Biochemist: What stands out at this site is a helix lysine, a positive charge among leucines. The target is a ribosomal protein L7Ae/L30e/S12e/Gadd45 family member from Clostridiaceae, and the binder is a nanobody. Here are the sequences, each numbered sequentially along its chain.

Target: MVEKLPSSRIVGAKQTIKAIKASKVEVVYIAENADQKVIKPIVDCCKEQGVEVITIPTMQKLGLLCNIDVGAATACIIKE

Starting nanobody: EVQLVESGGGLVQAGGSLRLSCAASGFISSVSITYWYRQAPGKEREWVAAITVGGATKYADSVKGRFTISRDNSKNTVYLQMNSLKPEDTAVYYCNVEQYFPYGREESYWGQGTQVTVSS

The predicted pose of the binder on its target:
């Protein structure tokens, strides 16, 4: 039996919005320097659903926090 | 409040190795990044490496393949293993922690630095 460490993070705007609307999300991250056309729907959705938002200064830093080689505009943590 | 203490600096011959430590006290958020920077006399401070609490790493091109950043969560300590040292690596090395909180708050903490001197 192979033991796998759980990952509670979802990366990407479409997947994040889908998870928020399904009430699966504990917290959302956004990158301050991301395209506002990408960020605004997410922030609006979080406000409507009462989901807390943590702002990261750059897409590069958010990508690093998500352990990916590219920048990320947004990510979220799923409720357990 | 977070306090950072660097150690492990010293004098080493070119081609040698050193391991730097950055010990943190106080609260470290899971949404944080620890950096190593360095500054040689008369030069701008230069980013060297970064590590997250989750273990993700990044390196400056000038140190890739020679330096390895790591962390020991049980000791709340981040390390910089420096191999194949060159005279151009001579600098004061600084540890920096950035952590992020809701409502756009961020905190940044710096250590006092540790001197690394690489002789030919």
């Amino acid at each position: 039996m192979v033991e796998k460490l759980p990952s509670s993070r979802i990366v990407g705007a479409k997947q994040t919005i889908k998870a928020i609307k399904a009430s699966k999300v504990e917290v959302v991250y956004i990158a301050e320097n991301a395209d506002q056309k990408v960020i605004k729907p997410i922030v609006d959705c979080c406000k409507e659903q009462g989901v807390e938002v943590i702002t990261i200064p750059t897409m590069q830093k958010l990508g690093l926090l998500c352990n990916i080689d590219v920048g990320a505009a947004t990510a979220c943590i799923i409720k357990e | 409040e977070v306090q950072l203490v660097e150690s492990g600096g010293g004098l080493v011959q070119a081609g040698g190795s050193l391991r730097l430590s950055c010990a943190a006290s106080g609260f470290i958020s899971s949404v944080s990044i620890t950096y190593w920077y360095r500054q040689a006399p008369g030069k701008e401070r230069e980013w060297v490496a970064a590590i997250t609490v989750g273990g993700a790493t990044k390196y400056a091109d000038s140190v890739k393949g020679r330096f390895t950043i790591s962390r020991d969560n049980s000791k709340n300590t981040v390390y910089l293993q420096m191999n194949s040292l060159k005279p151009e690596d001579t600098a004061v090395y600084y540890c920096n922690v950035e952590q992020y909180f809701p409502y756009g708050r961020e905190e940044s903490y710096w250590g006092q630095g540790t001197q690394v001197t690489v002789s030919s």

How does the nanobody meet that lysine, and how far can we trust the picture?

Structural biologist: The lysine is target Lys61, and binder Glu98 forms a salt bridge with it. Around that pair, binder Ile33, Thr52 and Tyr100 cover the target's leucines. As for trust, each verdict on binding rests on a score computed from a predicted interface; the structures are modelled too, and nothing here is measured. A mutant replaces the working design only if it is predicted to bind better.

Biochemist: Start with threonine 52 to leucine plus tyrosine 100 to tryptophan. Thr52 packs against target Leu64 and Leu65, and Tyr100 against Ile56, Pro57 and Leu65. How is binding affected?

Structural biologist: Negatively, by prediction, and by a wide margin. The model finds no reliable placement for either new side chain. Both are larger than what they replace, so crowding is a plausible reason, but the pair can't be separated.

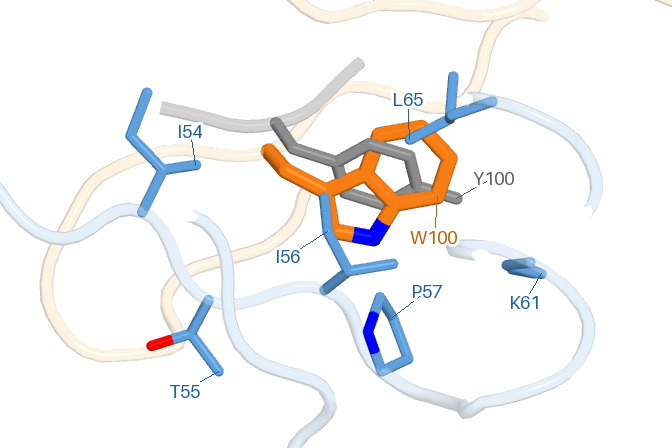
Tyrosine 100 to tryptophan, with the old side chain in gray, the new one in orange and target residues including Ile56, Pro57 and Leu65 in blue. Each close-up shows one of several predicted models, with close polar atoms joined by dashes; the text follows the consensus of the predictions, so the two can differ.

Biochemist: Next, serine 32 to aspartate with proline 102 to tyrosine. Ser32 only grazes target Leu65, while Pro102 sits against Glu52 and Ile54. What do these changes do to binding?

Structural biologist: They weaken it greatly, according to the prediction. Neither residue has a trustworthy position afterwards. Perhaps aspartate's charge is poorly suited to a spot beside a leucine, though tyrosine 102 could equally be at fault.

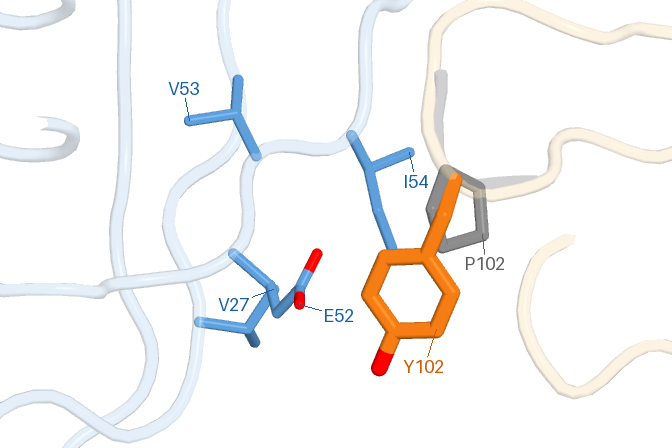
Proline 102 to tyrosine, shown with target Glu52, Val53 and Ile54.

Biochemist: Now tyrosine 100 to arginine and tyrosine 103 to histidine. Tyr103 has light contact with target Glu52 and Val53. Does this undermine what the working design already does well against the target?

Structural biologist: Yes, the model says it does, severely. The contacts of both new residues are too uncertain to read. Arginine probably brings an unwelcome charge to the greasy patch of Ile56, Pro57 and Leu65, but histidine's share is unknown.

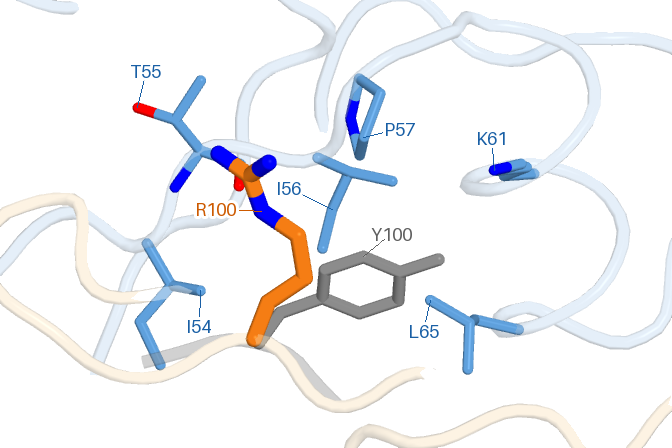
Tyrosine 100 to arginine, laid onto the earlier design's pose, with target Ile56, Pro57 and Leu65.

Biochemist: Then alanine 56 to valine and threonine 57 to arginine. Ala56 packs on target Asn67; Thr57 just reaches Leu64. Does this make a better binder?

Structural biologist: No, a much worse one, as predicted. The model can't settle either side chain. Arginine is long and charged where threonine was small, which may be the trouble, but valine came with it.

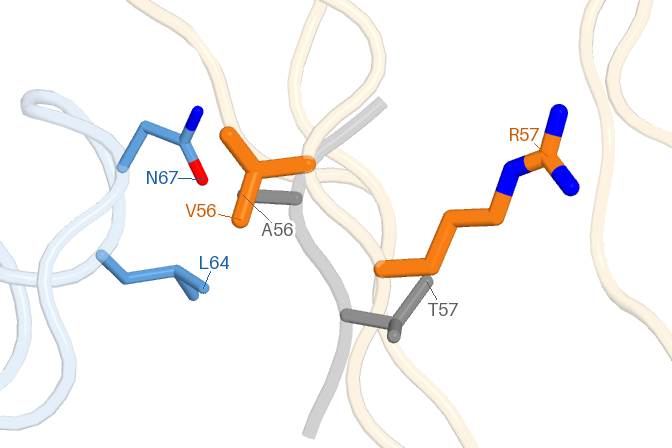
Alanine 56 to valine and threonine 57 to arginine, near target Leu64 and Asn67.

Biochemist: Characterise the effect of tyrosine 35 to phenylalanine with alanine 50 to valine. Tyr35 lightly touches target Lys61, and Ala50 lightly touches Leu64.

Structural biologist: Unfavourable: predicted binding suffers, plainly but less drastically. Phe35 keeps its light touch on Lys61, and Val50 now packs properly against Leu64. The contacts don't explain the loss.

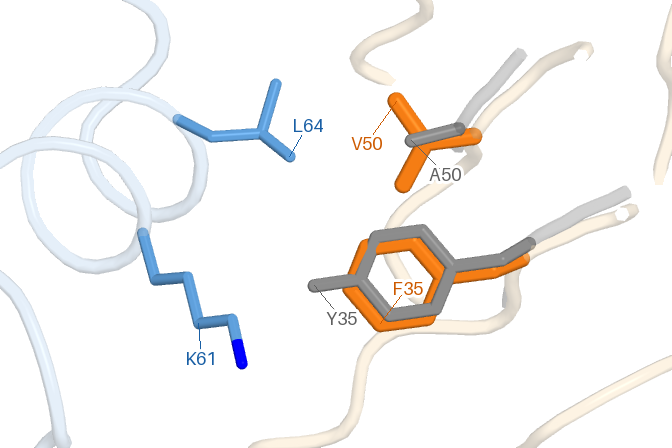
Alanine 50 to valine and tyrosine 35 to phenylalanine, with target Lys61 and Leu64.

Biochemist: Back to two central positions: threonine 52 to phenylalanine, which replaces the packing on Leu64 and Leu65, and tyrosine 100 to glutamate, at Ile56, Pro57 and Leu65. How is binding affected?

Structural biologist: Negatively again in the prediction, and heavily. No dependable pose emerges for either residue. Glutamate loses the aromatic ring and adds a charge beside greasy residues, a likely problem, though phenylalanine 52 may contribute.

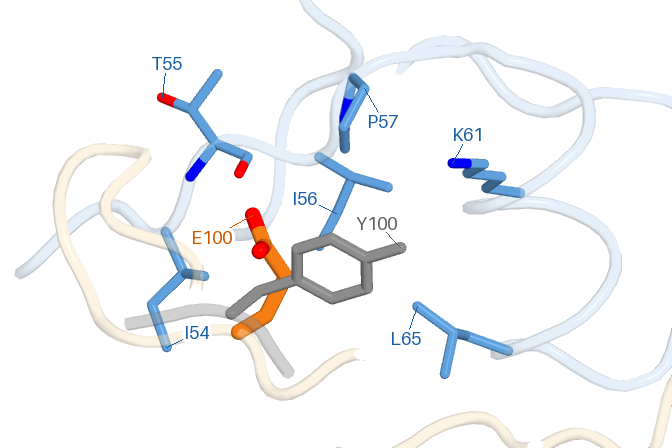
Tyrosine 100 to glutamate, laid onto the earlier design's pose, with target Ile56, Pro57 and Leu65.

Biochemist: A single change now: lysine 58 to glycine. Lys58 makes slight contact with target Leu64. What does it do to binding?

Structural biologist: It weakens predicted binding by a large amount. Glycine keeps no lasting contact with the target. It has no side chain to reach Leu64, which probably matters even though the original touch looked minor.

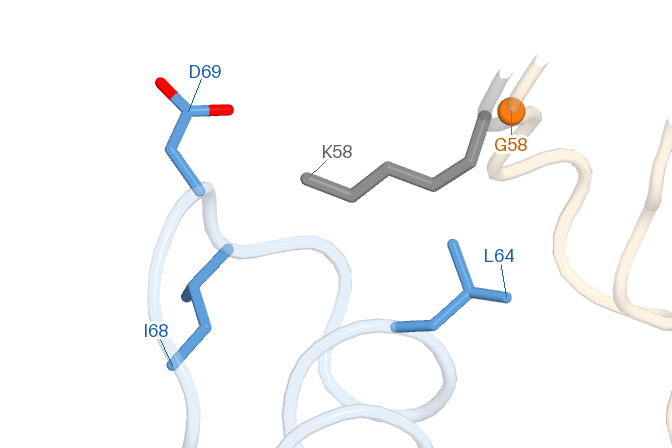
Lysine 58 to glycine, with target Leu64, Ile68 and Asp69.

Biochemist: Try serine 32 to tyrosine and lysine 58 to isoleucine. The old residues brush target Leu65 and Leu64 respectively. Does the pair undermine what the working design does well?

Structural biologist: Yes, badly, if the model is right. Neither new side chain can be placed with confidence. Isoleucine is greasy but lacks lysine's charge and length, which may count against it; the bulk of tyrosine 32 is another candidate.

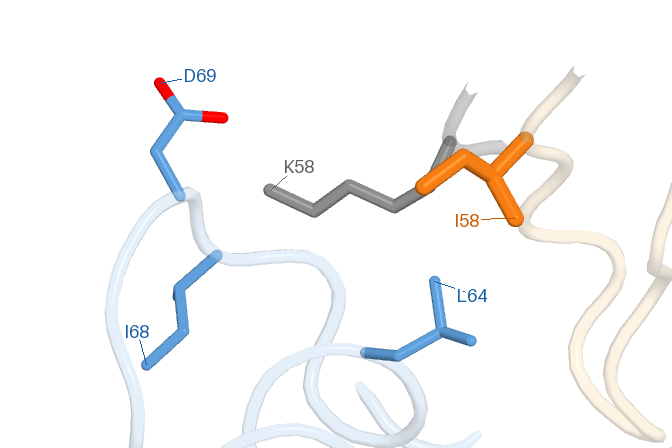
Lysine 58 to isoleucine, with target Leu64, Ile68 and Asp69.

Biochemist: Tyrosine 100 to glycine, alone. That residue covers Ile56, Pro57 and Leu65. Is the mutant a better binder?

Structural biologist: No, it is predicted to be far worse. With nothing else changed, the loss belongs to this position. The model no longer gives a firm pose there, and the simplest inference is that removing the whole aromatic side chain strips away needed packing.

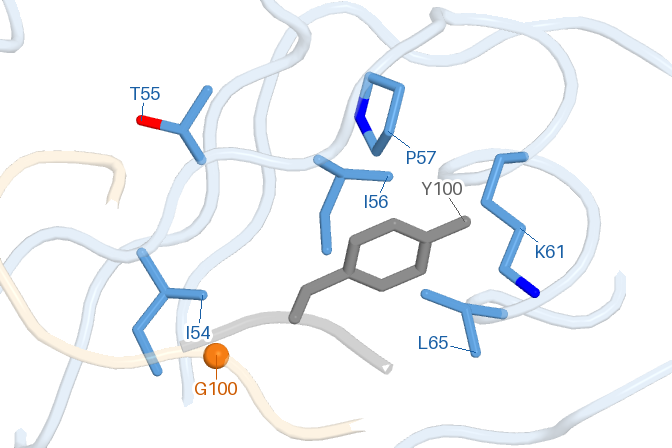
Tyrosine 100 to glycine, with target Ile56, Pro57 and Leu65.

Biochemist: Characterise tyrosine 100 to glutamine together with glutamate 106 to valine. Tyr100 has the same three partners, and Glu106 skims target Pro57.

Structural biologist: Unfavourable: modelled binding drops steeply. The new contacts can't be assigned reliably. Glutamine has some length but no ring, so it is probably a poor stand-in for tyrosine; valine 106 isn't tested separately.

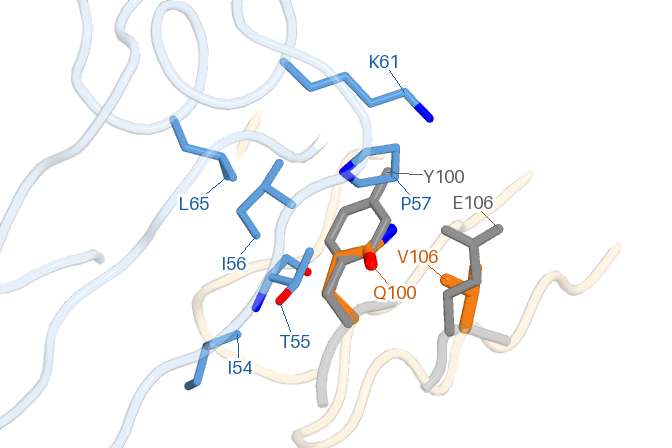
Tyrosine 100 to glutamine and glutamate 106 to valine, with target Ile56, Pro57 and Leu65.

Biochemist: Threonine 52 to arginine, by itself. Thr52 rests on Leu64 and Leu65. How does binding respond?

Structural biologist: Negatively, with a large predicted loss, and here position 52 alone is responsible. Arginine finds no convincing place in the model. It is probably too big and too charged for a spot facing two leucines.

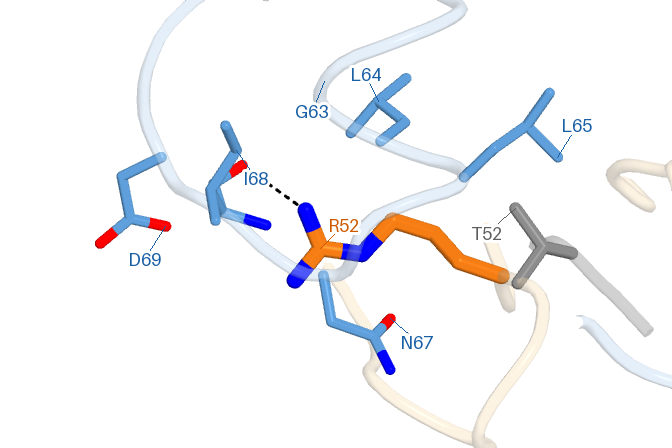
Threonine 52 to arginine, with target Leu64, Leu65 and Asn67.

Biochemist: Tyrosine 103 to phenylalanine and glycine 104 to alanine. Tyr103 lightly contacts target Glu52 and Val53, and Gly104 lightly contacts Thr55. What happens to binding?

Structural biologist: Nothing notable; predicted binding holds steady, so the working design stays. Phe103 still grazes Val53 but leaves Glu52, while Ala104 now packs on Thr55. Those small shifts may simply offset each other.

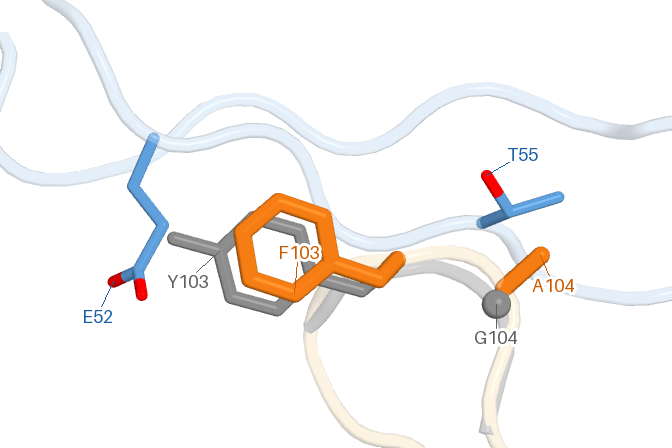
Tyrosine 103 to phenylalanine and glycine 104 to alanine, with target Glu52 and Thr55.

Biochemist: Alanine 56 to valine again, now with threonine 57 to tyrosine. Asn67 is Ala56's partner, and Leu64 is Thr57's slight one. Does this undermine the working design's strengths?

Structural biologist: Yes, strongly, by prediction. Val56 holds Asn67 and even adds Leu64, but Tyr57 keeps no steady contact. Tyrosine may be too bulky there, though the two changes remain entangled.

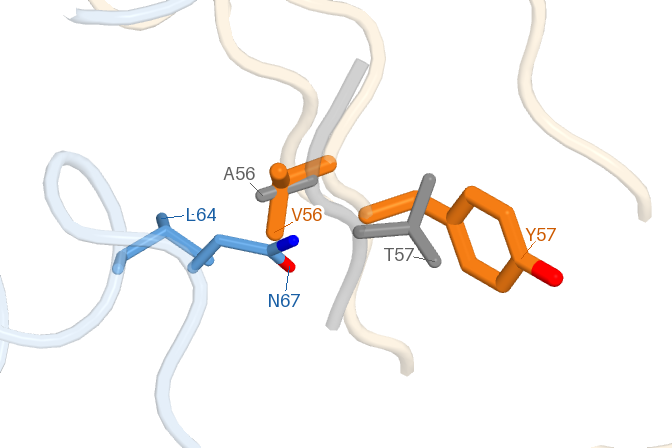
Alanine 56 to valine and threonine 57 to tyrosine, with target Leu64 and Asn67.

Biochemist: Tyrosine 100 to asparagine, alone, against Ile56, Pro57 and Leu65. Does it make a better binder?

Structural biologist: No, a far worse one in the model, which offers no solid pose for the new residue. Asparagine is small, polar and ringless, so it likely can't replace tyrosine's packing.

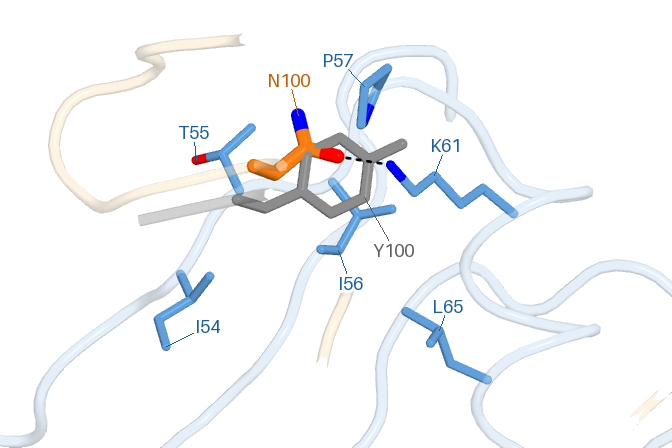
Tyrosine 100 to asparagine, with target Ile56, Pro57 and Leu65.

Biochemist: Characterise isoleucine 33 to valine with tyrosine 100 to phenylalanine. Ile33 packs on Lys61, Leu64 and Leu65; Tyr100 has its usual partners.

Structural biologist: Unfavourable: binding is predicted to suffer greatly. Both residues lose a well-defined placement. The changes are modest, a slightly shorter greasy side chain and a missing hydroxyl, so the fit may be exacting, but which one costs more is unclear.

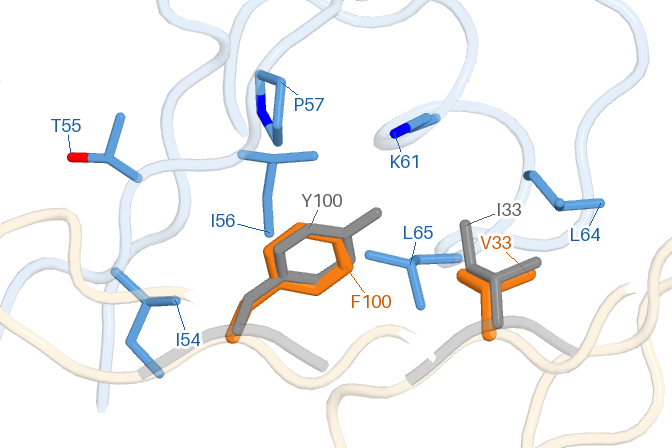
Tyrosine 100 to phenylalanine and isoleucine 33 to valine, with target Lys61, Leu64 and Leu65.

Biochemist: Valine 31 to tryptophan and threonine 57 to serine. Val31 packs on target Tyr29, and Thr57 grazes Leu64. How is binding affected?

Structural biologist: Positively, by a plain predicted margin, so both changes enter the working design. Trp31 hydrogen-bonds to Tyr29 and packs on it, Leu62, Leu65, Cys66 and Ile77. Ser57 still grazes Leu64. Nearby, Gly26 and Ile28 gain backbone hydrogen bonds with Met1, and Phe27 packs on Glu3. Tryptophan's broad greasy surface may help, though serine 57 came with it.

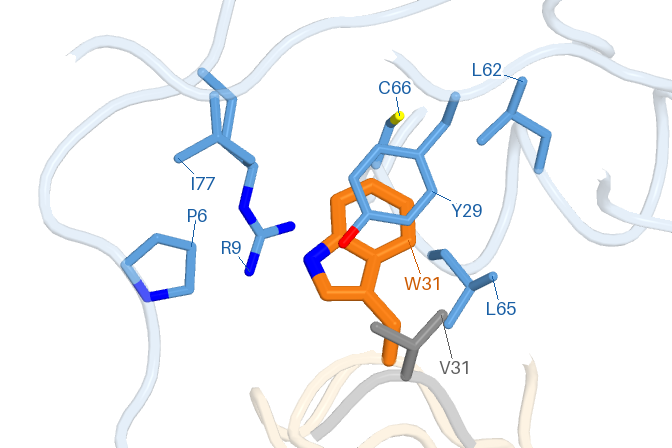
Valine 31 to tryptophan, with target Tyr29, Leu62, Leu65, Cys66 and Ile77.

Biochemist: On that new background, serine 30 to aspartate and tyrosine 100 to phenylalanine. Ser30 hydrogen-bonds to target Glu3, partly through its backbone, and packs on Glu3 and Leu5. What do the changes do?

Structural biologist: They weaken predicted binding severely. Phe100 retains Ile56, Pro57 and Leu65, but Asp30 loses steady contact, and the neighbouring links to Met1 and Glu3 vanish. Aspartate and Glu3 are both negative, so repulsion is a reasonable suspicion; phenylalanine isn't cleared, however.

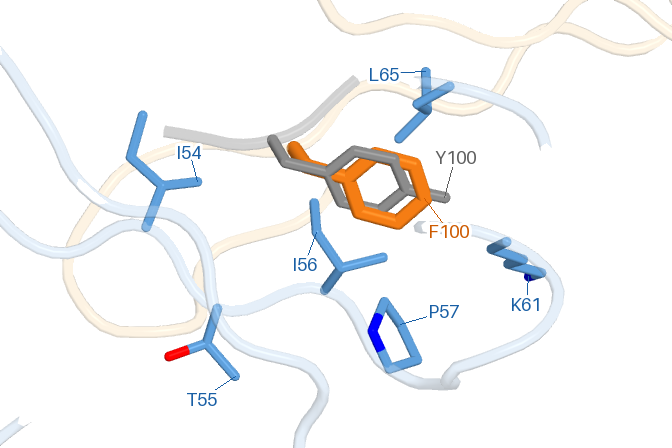
Tyrosine 100 to phenylalanine, with target Ile56, Pro57 and Leu65.

Biochemist: Tyrosine 35 to phenylalanine, this time alone. Tyr35 has only a light touch on Lys61. Does it undermine the working design?

Structural biologist: No, it keeps pace in the prediction, and the working design stays unchanged. Phe35 has the same light touch, although Lys58 loses its packing on Leu64. The lost hydroxyl seems to matter little. That hints that valine 50 caused more of the earlier loss, with the caveat that the background differs.

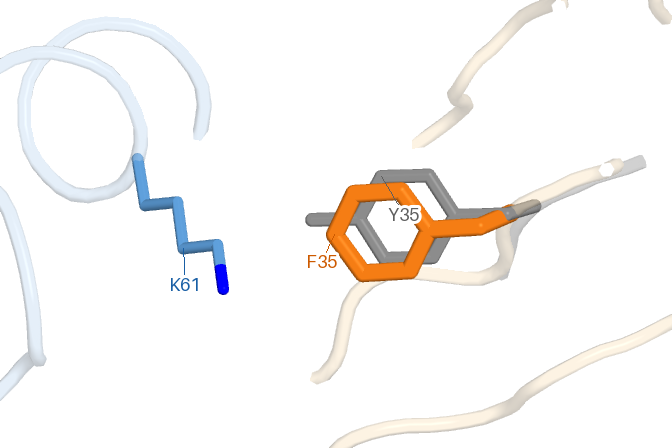
Tyrosine 35 to phenylalanine, with target Lys61.

Biochemist: Last, tryptophan 31 to serine. Trp31 hydrogen-bonds to Tyr29 and packs on it, Leu62, Leu65, Cys66 and Ile77. Does this make a better binder?

Structural biologist: Yes, a far better one by prediction, so serine 31 is carried forward. Ser31 packs only on Tyr29, and Tyr100 gives up Leu65. Fewer contacts with a better verdict means the contacts don't explain the gain.

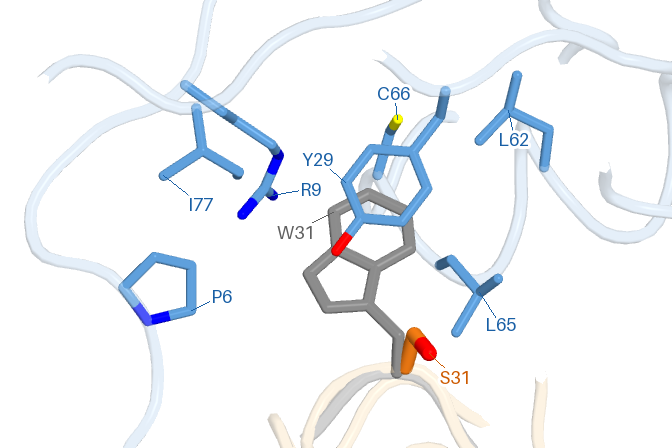
Tryptophan 31 to serine, with target Tyr29, Leu62, Leu65, Cys66 and Ile77.

Biochemist: So which design ends up best?

Structural biologist: This last mutant, which differs from the start by serine 31 and serine 57 and is predicted to bind far better than it.

Final nanobody: EVQLVESGGGLVQAGGSLRLSCAASGFISSSSITYWYRQAPGKEREWVAAITVGGASKYADSVKGRFTISRDNSKNTVYLQMNSLKPEDTAVYYCNVEQYFPYGREESYWGQGTQVTVSS

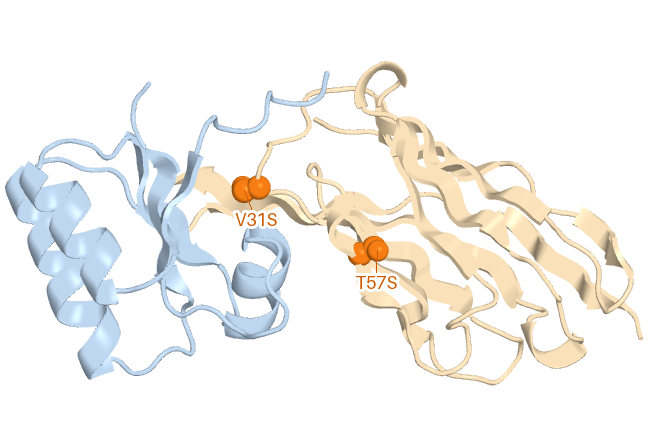
The whole final complex, with the target in pale blue, the binder in pale orange and the side chains that differ from the start, at 31 and 57, as orange spheres.

Biochemist: What does this target want from a binder, then?

Structural biologist: The predictions favor tyrosine at 100, against Ile56 and Pro57. Glycine or asparagine alone is costly there, and every other replacement fails in company, even phenylalanine. They favor a compact threonine at 52, facing Leu64 and Leu65: arginine alone fails, as do leucine and phenylalanine alongside changes at 100. Lysine suits 58, where glycine alone fails and isoleucine fails with a partner.

Biochemist: And the edges of the site?

Structural biologist: At 31, beside Tyr29, small, polar serine is favored over tryptophan once serine 57 is present; serine and the original valine are never compared directly. Small residues look safer at 56 and 57, since valine 56 fails with either arginine or tyrosine at 57. Keeping serine 30 near Glu3, isoleucine 33 by the leucines and proline 102 on Glu52 and Ile54 is prudent, though their changes are never isolated. Glu98 is never varied, but its salt bridge with Lys61 is a sensible one to keep. Position 35 tolerates phenylalanine, and 103 and 104 tolerate phenylalanine and alanine together. Above all, avoid placing charge or extra bulk against the leucines.